The target is DNA polymerase IV from Alteromonadales, possibly just one domain of it: MLLIKLDHYRNELLLNIGESEAYKELYVDSPELADELQPQYDNAKDNNTRILGKIRAIEGLLKQHEVLKQM

The starting binder is an antibody Fv: VH: EVQLEESGPELVKPGASVKISCKASGYSITTHRMNWLRQKPGQGLEWIGWVFKGHTEYNEKFKDKATLTADTSSSIVYMHLSSLTSDDNAVYFCTRDDLDPEKSYWGEGTLLTVSS VL: DILMTQTPLSLPVSLGDQASISCRSSQSLLNSQGYTYLEWYLQKPGQSPTLLIYKVSNRLSGVPDRFSGSGSGTDFTLKISRVEAEDLGVYYCFQNSKSSRTFGAGTKLEVK

Backbone model:
């Protein structure tokens, strides 16, 4: 269960990093579009942070579980 | 290091025109747009417009006053101000914006004095 | 255009005091995507403005944590928990909506 969730969030993070990178590349190519790109870029970055938080929570639980097994 | 170097102070007569420059170094002006603002003595800031290559957007208040152009080969952005009056007395700033606010920069300002 | 009203226009303080500066917009700054592009700048005498806070509450790196921004909709506040001499100057709020970009008139933070 935890390992399956971790894999799903890692894949989701990779996709969302690609999105934020794409908006940055669009800005470099077409800075005249900055006002249209700003909220999309901000949203993609915020999503990256949220997904990363989920990953860290699961990794913390897995590390805690591994420590308890070695007692 | 990104730097924006504005042209020096200008003293002009009423009715004249002036061209203020902003030279960019440490990056390519083909990757970021350049904004212009002004600040009248003892007053706040007003946004004039931005330019990127042949693209512009102007504050409607300044549409008949200011013309923004860019010379990518020299890395200089220009603002042409026409039909000057004492109402145009101000410090004029160029600024580079970015999707990441940490990567925005300001010039030091150009004092424009219109006197008879 | 969106009118930005700052209060007070002059704020005398003793060093070490808390300072609070208000900025009110003539219409909501919340956009359809849930973002508010409200910024705070400090301008020291003879210098260009420097950005302190963006998107209402995000401090630029290098800005001390005694600065905090808050608010939503039409009402926004900049607080300085313990004013230092280097904080003196004029503070401006600024909003960027796609149809309007406007500054407040400024608040001069000065020693009593």
């Amino acid at each position: 269960m935890l390992l399956i969730k971790l894999d799903h969030y890692r894949n989701e993070l990779l996709l969302n990093i690609g999105e934020s990178e794409a908006y940055k590349e669009l800005y470099v190519d077409s800075p005249e579009l900055a006002d249209e790109l700003q909220p999309q870029y901000d949203n993609a970055k915020d999503n990256n942070t949220r997904i990363l938080g989920k990953i860290r929570a699961i990794e913390g639980l897995l590390k805690q579980h591994e420590v308890l097994k070695q007692m | 290091e990104v730097q924006l170097e504005e042209s020096g102070p200008e003293l002009v007569k009423p009715g004249a025109s002036v061209k203020i420059s902003c030279k960019a170094s440490g990056y390519s002006i083909t990757t970021h747009r350049m904004n212009w603002l002004r600040q009248k003595p003892g007053q706040g800031l007003e946004w004039i417009g931005w330019v990127f290559k042949g693209h512009t957007e102007y504050n409607e208040k300044f549409k008949d006053k200011a013309t923004l152009t860019a010379d990518t080969s020299s890395s200089i952005v220009y603002m042409h101000l026409s039909s000057l009056t004492s109402d145009d007395n101000a410090v004029y700033f160029c600024t580079r914006d970015d999707l990441d606010p940490e990567k925005s920069y300001w010039g030091e300002g150009t004092l424009l004095t219109v006197s008879s | 255009d969106i009118l930005m009203t700052q209060t007070p226009l002059s704020l005398p303080v003793s060093l070490g005091d808390q300072a609070s500066i208000s900025c009110r917009s003539s219409q909501s700054l919340l956009n359809s995507q849930g973002y508010t592009y409200l910024e705070w700048y400090l301008q020291k005498p003879g210098q260009s403005p420097t950005l302190l806070i963006y998107k209402v509450s995000n401090r630029l790196s290098g800005v001390p944590d005694r600065f905090s921004g808050s608010g939503s909709g039409t009402d926004f506040t900049l607080k300085i928990s313990r004013v230092e001499a280097e904080d003196l100057g004029v503070y401006y709020c600024f909003q960027n909506s796609k149809s309007s970009r406007t500054f407040g008139a400024g608040t001069k933070l000065e020693v009593k």

The site is a helical surface rich in acidic residues. The heavy chain covers the target's Y27, V28, P31 and Y41, the light chain lies against P39 and D42, and each chain extends an arginine toward D35. Numbering runs sequentially along each chain. Antibody residues are marked heavy or light, and unmarked residues belong to the target. All structures and effects on binding are computed predictions rather than measurements. Each variant is made from the baseline, the best design so far, and compared with it.

Heavy R33→A is predicted to impair binding severely. The arginine rests against P31 and forms a salt bridge with D35, whereas the alanine variant cannot be placed on the target with confidence. A methyl group has neither the reach nor the charge to pair with a carboxylate, which probably explains the loss.

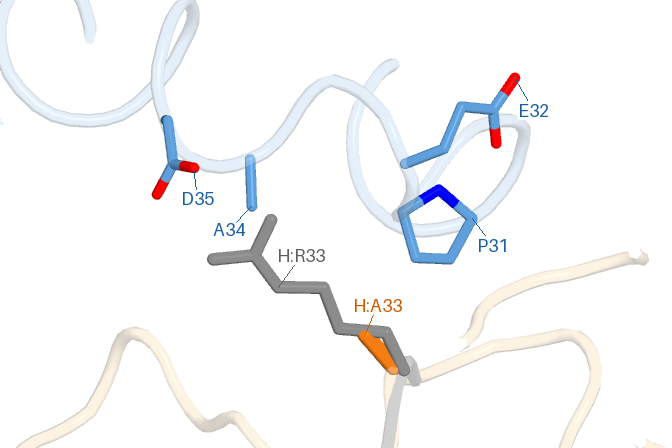
Heavy R33→A is laid onto the baseline pose, with the old side chain gray, the new one orange and target residues P31, E32, A34 and D35 blue. Dashes in these pictures mark polar contacts in a single prediction; the text counts only contacts that most of the models share.

With heavy D100→P, computed binding is about the same, and the baseline stays, as it does after any tie. The aspartate pairs with K24 and K45 and both touches and hydrogen-bonds to Y41. Proline keeps only the packing on Y41. Exposed salt bridges often give little net benefit, and a new backbone hydrogen bond from heavy L99 to K24, replacing one to Q38, may help compensate.

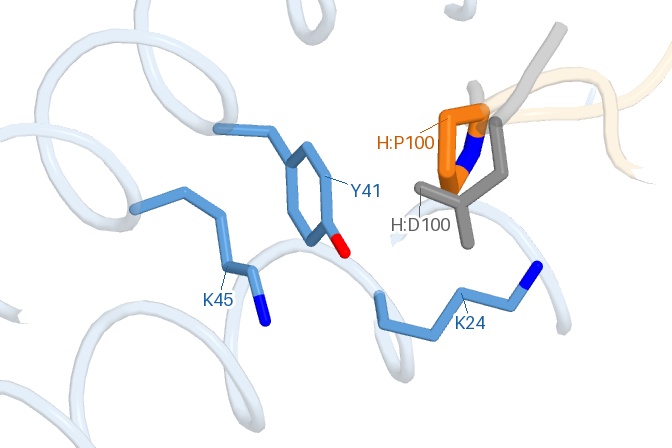
Heavy D100→P is shown with target residues K24, Y41 and K45.

Light Y35→F leaves predicted binding essentially unchanged. The ring still lies against P39, D42 and N43, but hydrogen bonds to D46 and to the backbone of D42 and N43 disappear, as does the salt bridge from heavy D100 to K45. The hydroxyl appears dispensable, perhaps because water can satisfy its partners.

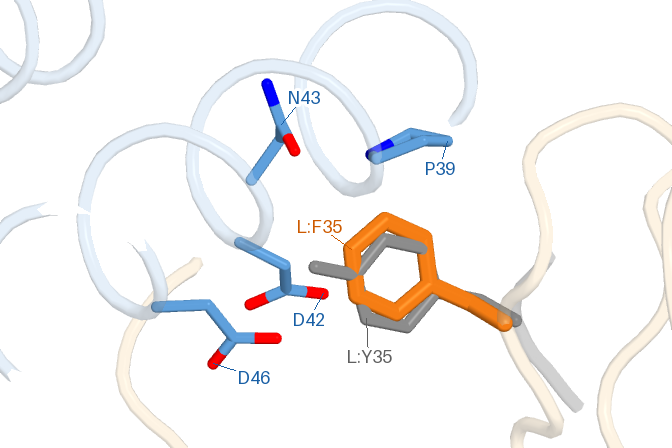
Light Y35→F appears beside target residues P39, D42, N43 and D46.

The variant heavy D98→S + light Y37→F underperforms in silico. In the baseline, heavy D98 only grazes Y27 and Q38, while light Y37 packs against Q38 and D42 and hydrogen-bonds to D42. No reliable pose emerges for the variant. The missing hydroxyl is a plausible cause, but the aspartate could matter to the shape of its loop, and the two effects cannot be separated.

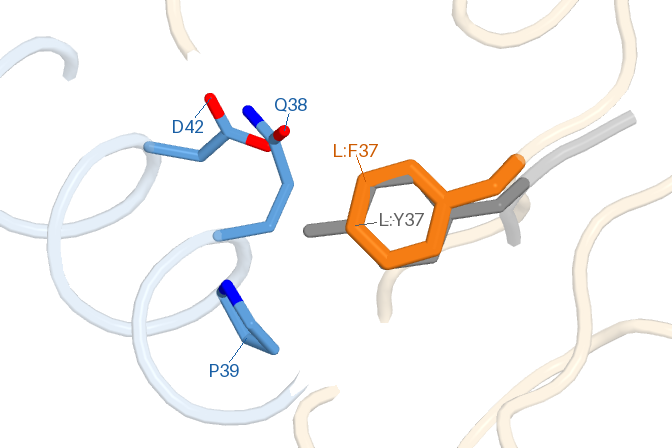
Light Y37→F is shown with target residues Q38, P39 and D42.

Light Y37→V is expected to reduce affinity, and the complex has no dependable pose. Valine is short and nonpolar, so it probably cannot reproduce the tyrosine's packing on Q38 and D42, and its side chain offers no hydrogen bond.

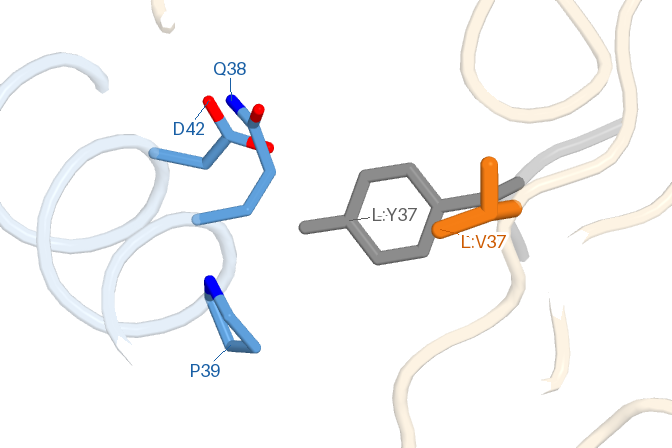
Light Y37→V is drawn near target residues Q38, P39 and D42.

After light K55→T, computed binding holds level. The lysine lies along D42 and forms a salt bridge with it, while threonine makes no lasting contact. Heavy D100 also loses its hold on K24 and Y41. These interactions look favorable, yet seem to contribute little on balance.

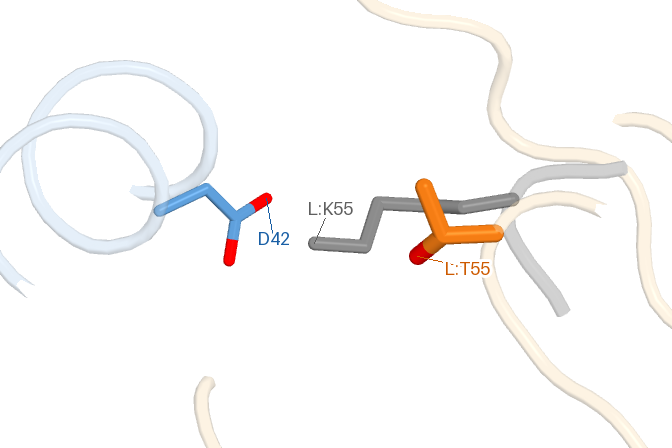
Light K55→T is shown with target residue D42.

Predicted binding is weaker with light Y37→P. Proline gives up the tyrosine's contacts with Q38 and D42, and heavy D100 disengages from K24 and Y41. The preceding variant lost those same heavy D100 contacts without penalty, so the likelier cause is the missing tyrosine, possibly compounded by proline's constraint on the backbone.

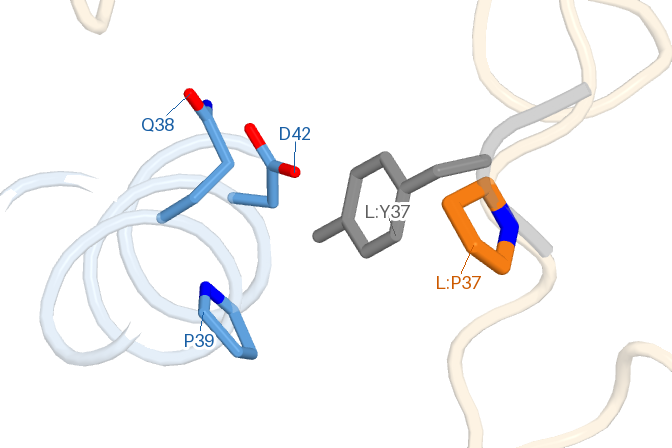
Light Y37→P appears with target residues Q38, P39 and D42.

Heavy T31→S performs on a par with the baseline in silico. Threonine packs against V28, whereas serine, one methyl group smaller, only brushes Y27, V28 and P31. The hydrogen bond from light Q33 to Q40 also goes. Neither lost contact seems to bear much load.

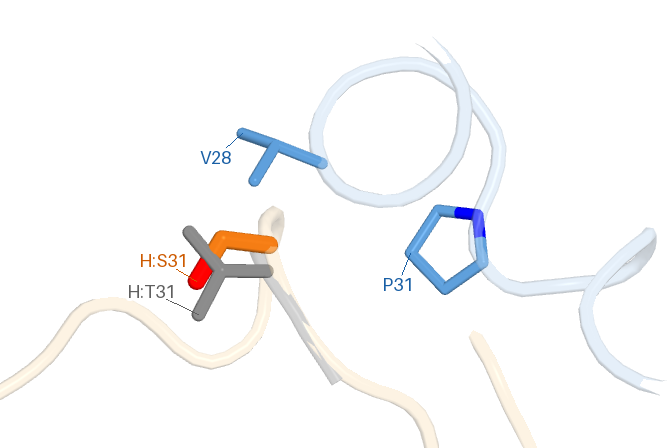
Heavy T31→S is drawn beside target residues V28 and P31.

With light R101→D, computed binding goes down sharply. The arginine forms a salt bridge with D35, and the variant has no trustworthy pose. Reversing the charge removes that pairing and would set one carboxylate near another, so lost attraction and added repulsion may both contribute.

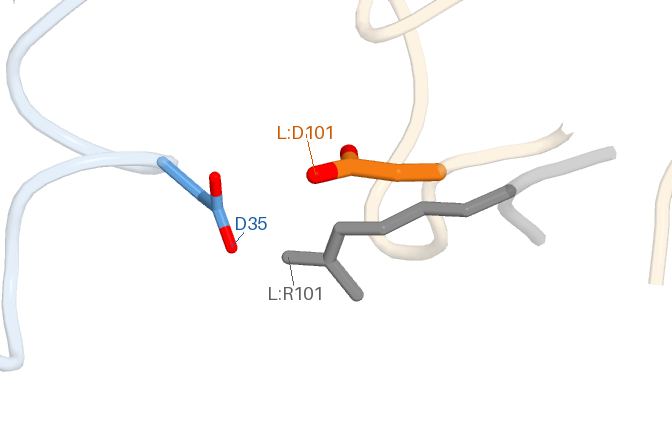
Light R101→D is laid onto the baseline pose near target residue D35.

Heavy E57→W + heavy P101→F outperforms the starting design in silico and becomes the baseline. The glutamate sits close to the like-charged D35, while tryptophan makes no persistent contact. At heavy position 101, proline has no steady contact and phenylalanine just reaches Q38. The surroundings shift as well: heavy F52 gains Y27, and heavy K53 meets P31 and hydrogen-bonds to the V28 backbone, while heavy T31, heavy H32 and heavy R33 lose their packing on V28, Y27 and P31 respectively. Relief of repulsion and a resettling of the loops are both reasonable explanations, and neither swap can be credited alone.

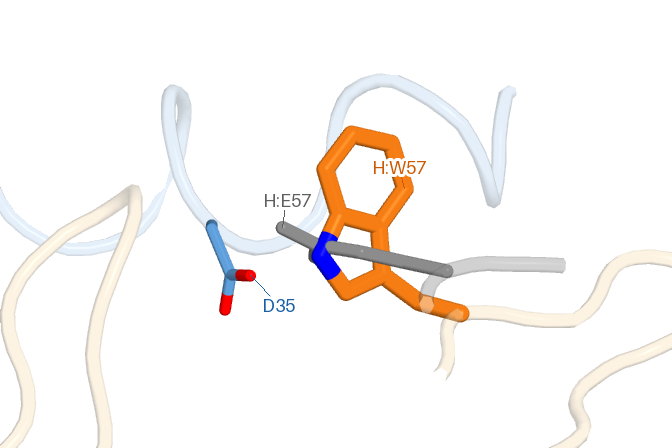
Heavy E57→W is shown with target residue D35.

Heavy R33→I is expected to reduce affinity greatly. In this baseline the arginine touches A34 and still pairs with D35, but with isoleucine the pose becomes uncertain. Hydrophobic bulk fails much as alanine does, suggesting that the position needs a long, positively charged side chain.

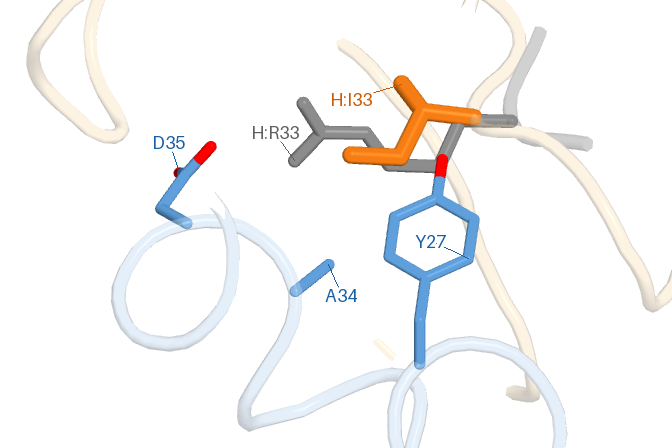
Heavy R33→I is laid onto the baseline pose with target residues Y27, A34 and D35.

Heavy F101→M makes no appreciable difference to predicted binding, so phenylalanine stays. Its faint contact with Q38 disappears, and methionine finds no steady partner. The aromatic ring thus seems unnecessary for the earlier gain, although removing the original proline could still have mattered.

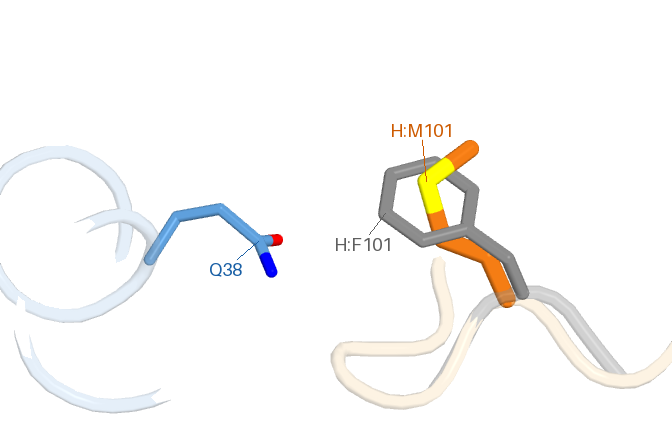
Heavy F101→M is drawn near target residue Q38.

For heavy F52→L, expected affinity is about unchanged. Phenylalanine covers Y27, V28 and P31, and leucine retains Y27 and P31. Heavy K53 loses its contacts with V28 and P31, but heavy R33 picks up Y27 and heavy W50 picks up P31. A smaller hydrophobe apparently serves this patch when its neighbors adjust.

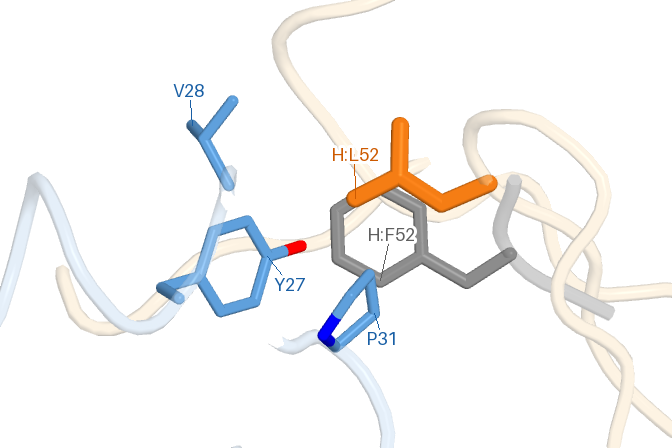
Heavy F52→L appears with target residues Y27, V28 and P31.

Light Y37→H + light K55→Y underperforms by a wide margin in silico. Both original residues engage D42, the tyrosine through a hydrogen bond and the lysine through a salt bridge, and the tyrosine also lies against Q38 and P39. The variant yields no credible pose. The result fits the earlier sensitivity of light Y37, though a bulky ring at light position 55 might also cause crowding that threonine does not.

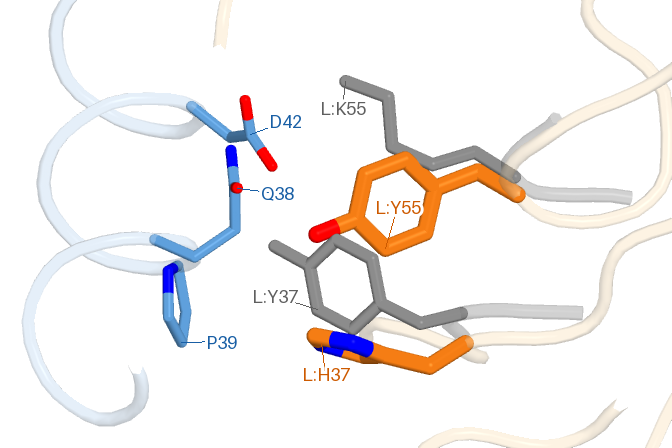
Light Y37→H + light K55→Y is laid onto the baseline pose with target residues Q38, P39 and D42.

Computed binding stays roughly where it is with heavy D97→K + light K98→P, and the pair is not carried forward. Heavy D97 skims Y27, and its replacement has no stable contact. The light-chain proline exchanges lysine's packing and salt bridge with E36 for packing on D35. New salt bridges join heavy E102 to K45 and light K55 to D46, while hydrogen bonds to Y41 and the D42 backbone are lost. Gains and losses may simply cancel.

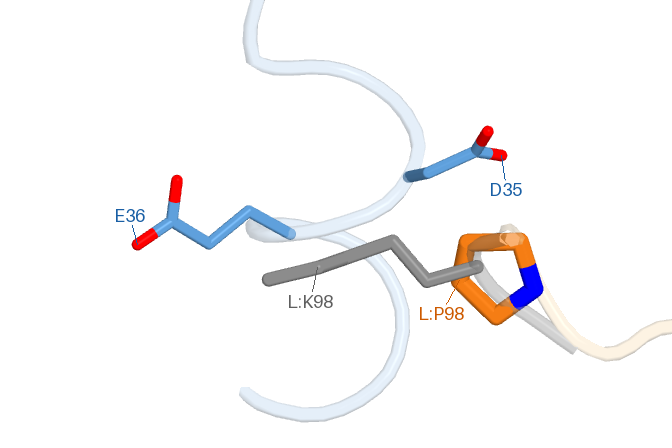
Light K98→P, one swap of the pair, is shown with target residues D35 and E36.

Light K98→P alone is predicted to improve binding and joins the baseline. Proline again leaves E36 for D35, and light K55 again pairs with D46. Light Y35 trades its hydrogen bond to the D42 backbone for one to Q38, while heavy L99 loses its backbone bond to Q38 and light Q33 leaves P39. Proline may help by stiffening light CDR3 in a shape that fits against D35. Comparison with the preceding variant suggests that heavy D97→K offsets this benefit, for reasons the contacts leave unclear.

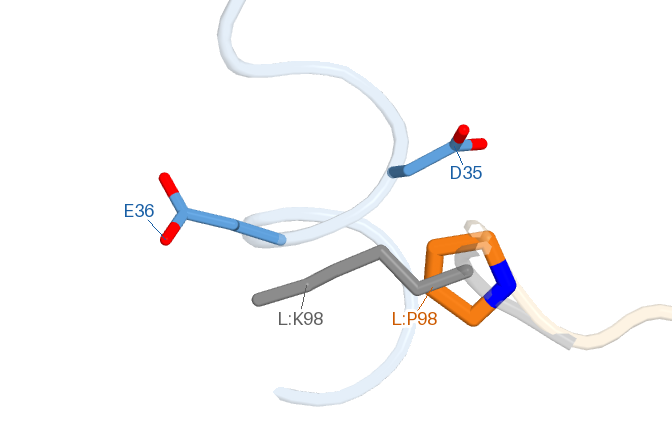
Light K98→P is drawn beside target residues D35 and E36.

With heavy F52→I, predicted binding is far weaker, and the swap is dropped. Phenylalanine spans Y27 and P31, but isoleucine reaches only P31. Light Y35 loses its hydrogen bond to Q38, and new contacts from heavy R33, heavy W50 and heavy L99 do not make up the difference. Since the isomer leucine is tolerated in the previous baseline, shape probably matters here: branching next to the backbone may keep isoleucine from Y27.

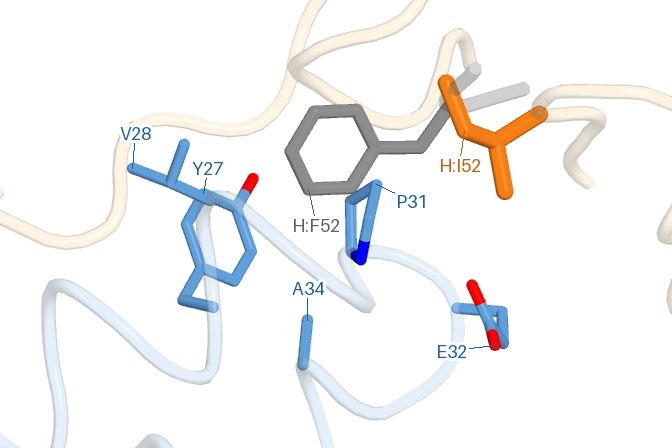
Heavy F52→I is shown with target residues Y27, V28, P31, E32 and A34.

The best design overall carries heavy E57→W + heavy P101→F + light K98→P. It far outperforms the starting antibody in silico, and its interface is predicted with moderate confidence.

Its sequence is: VH: EVQLEESGPELVKPGASVKISCKASGYSITTHRMNWLRQKPGQGLEWIGWVFKGHTWYNEKFKDKATLTADTSSSIVYMHLSSLTSDDNAVYFCTRDDLDFEKSYWGEGTLLTVSS VL: DILMTQTPLSLPVSLGDQASISCRSSQSLLNSQGYTYLEWYLQKPGQSPTLLIYKVSNRLSGVPDRFSGSGSGTDFTLKISRVEAEDLGVYYCFQNSPSSRTFGAGTKLEVK

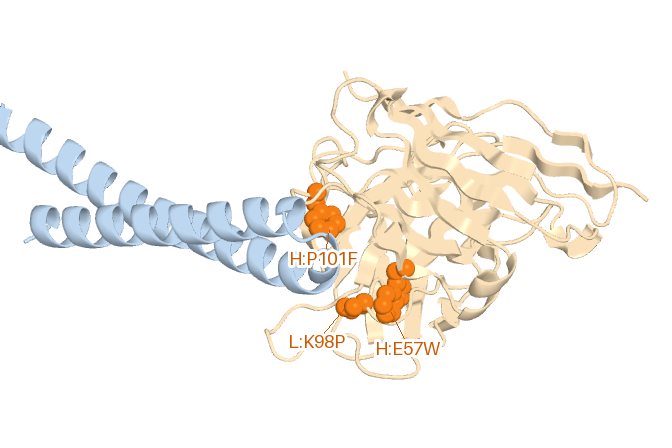
The whole final complex is shown with the target pale blue, the binder pale orange and the side chains that differ from the start as orange spheres.

The predictions favor a binder organized around the target's D35, with arginines at heavy 33 and light 101 to pair with it and proline at light 98 to pack against it. They also favor replacing the nearby heavy E57 and heavy P101 together with larger uncharged residues. Heavy 52 calls for a hydrophobe that reaches both Y27 and P31, such as phenylalanine or leucine. Light 37 does best as tyrosine, which rests on P39 in the final model. Heavy L99 lies against K24, Y27, Q38 and Y41, although no swap tests its importance.

Heavy T31, heavy D100, light K55 and the hydroxyl of light Y35 each tolerate the conservative or charge-removing swap tried alone there. The changes to avoid, on these predictions, are stripping or reversing the positive charges at D35, putting isoleucine at heavy 52, and replacing light Y37.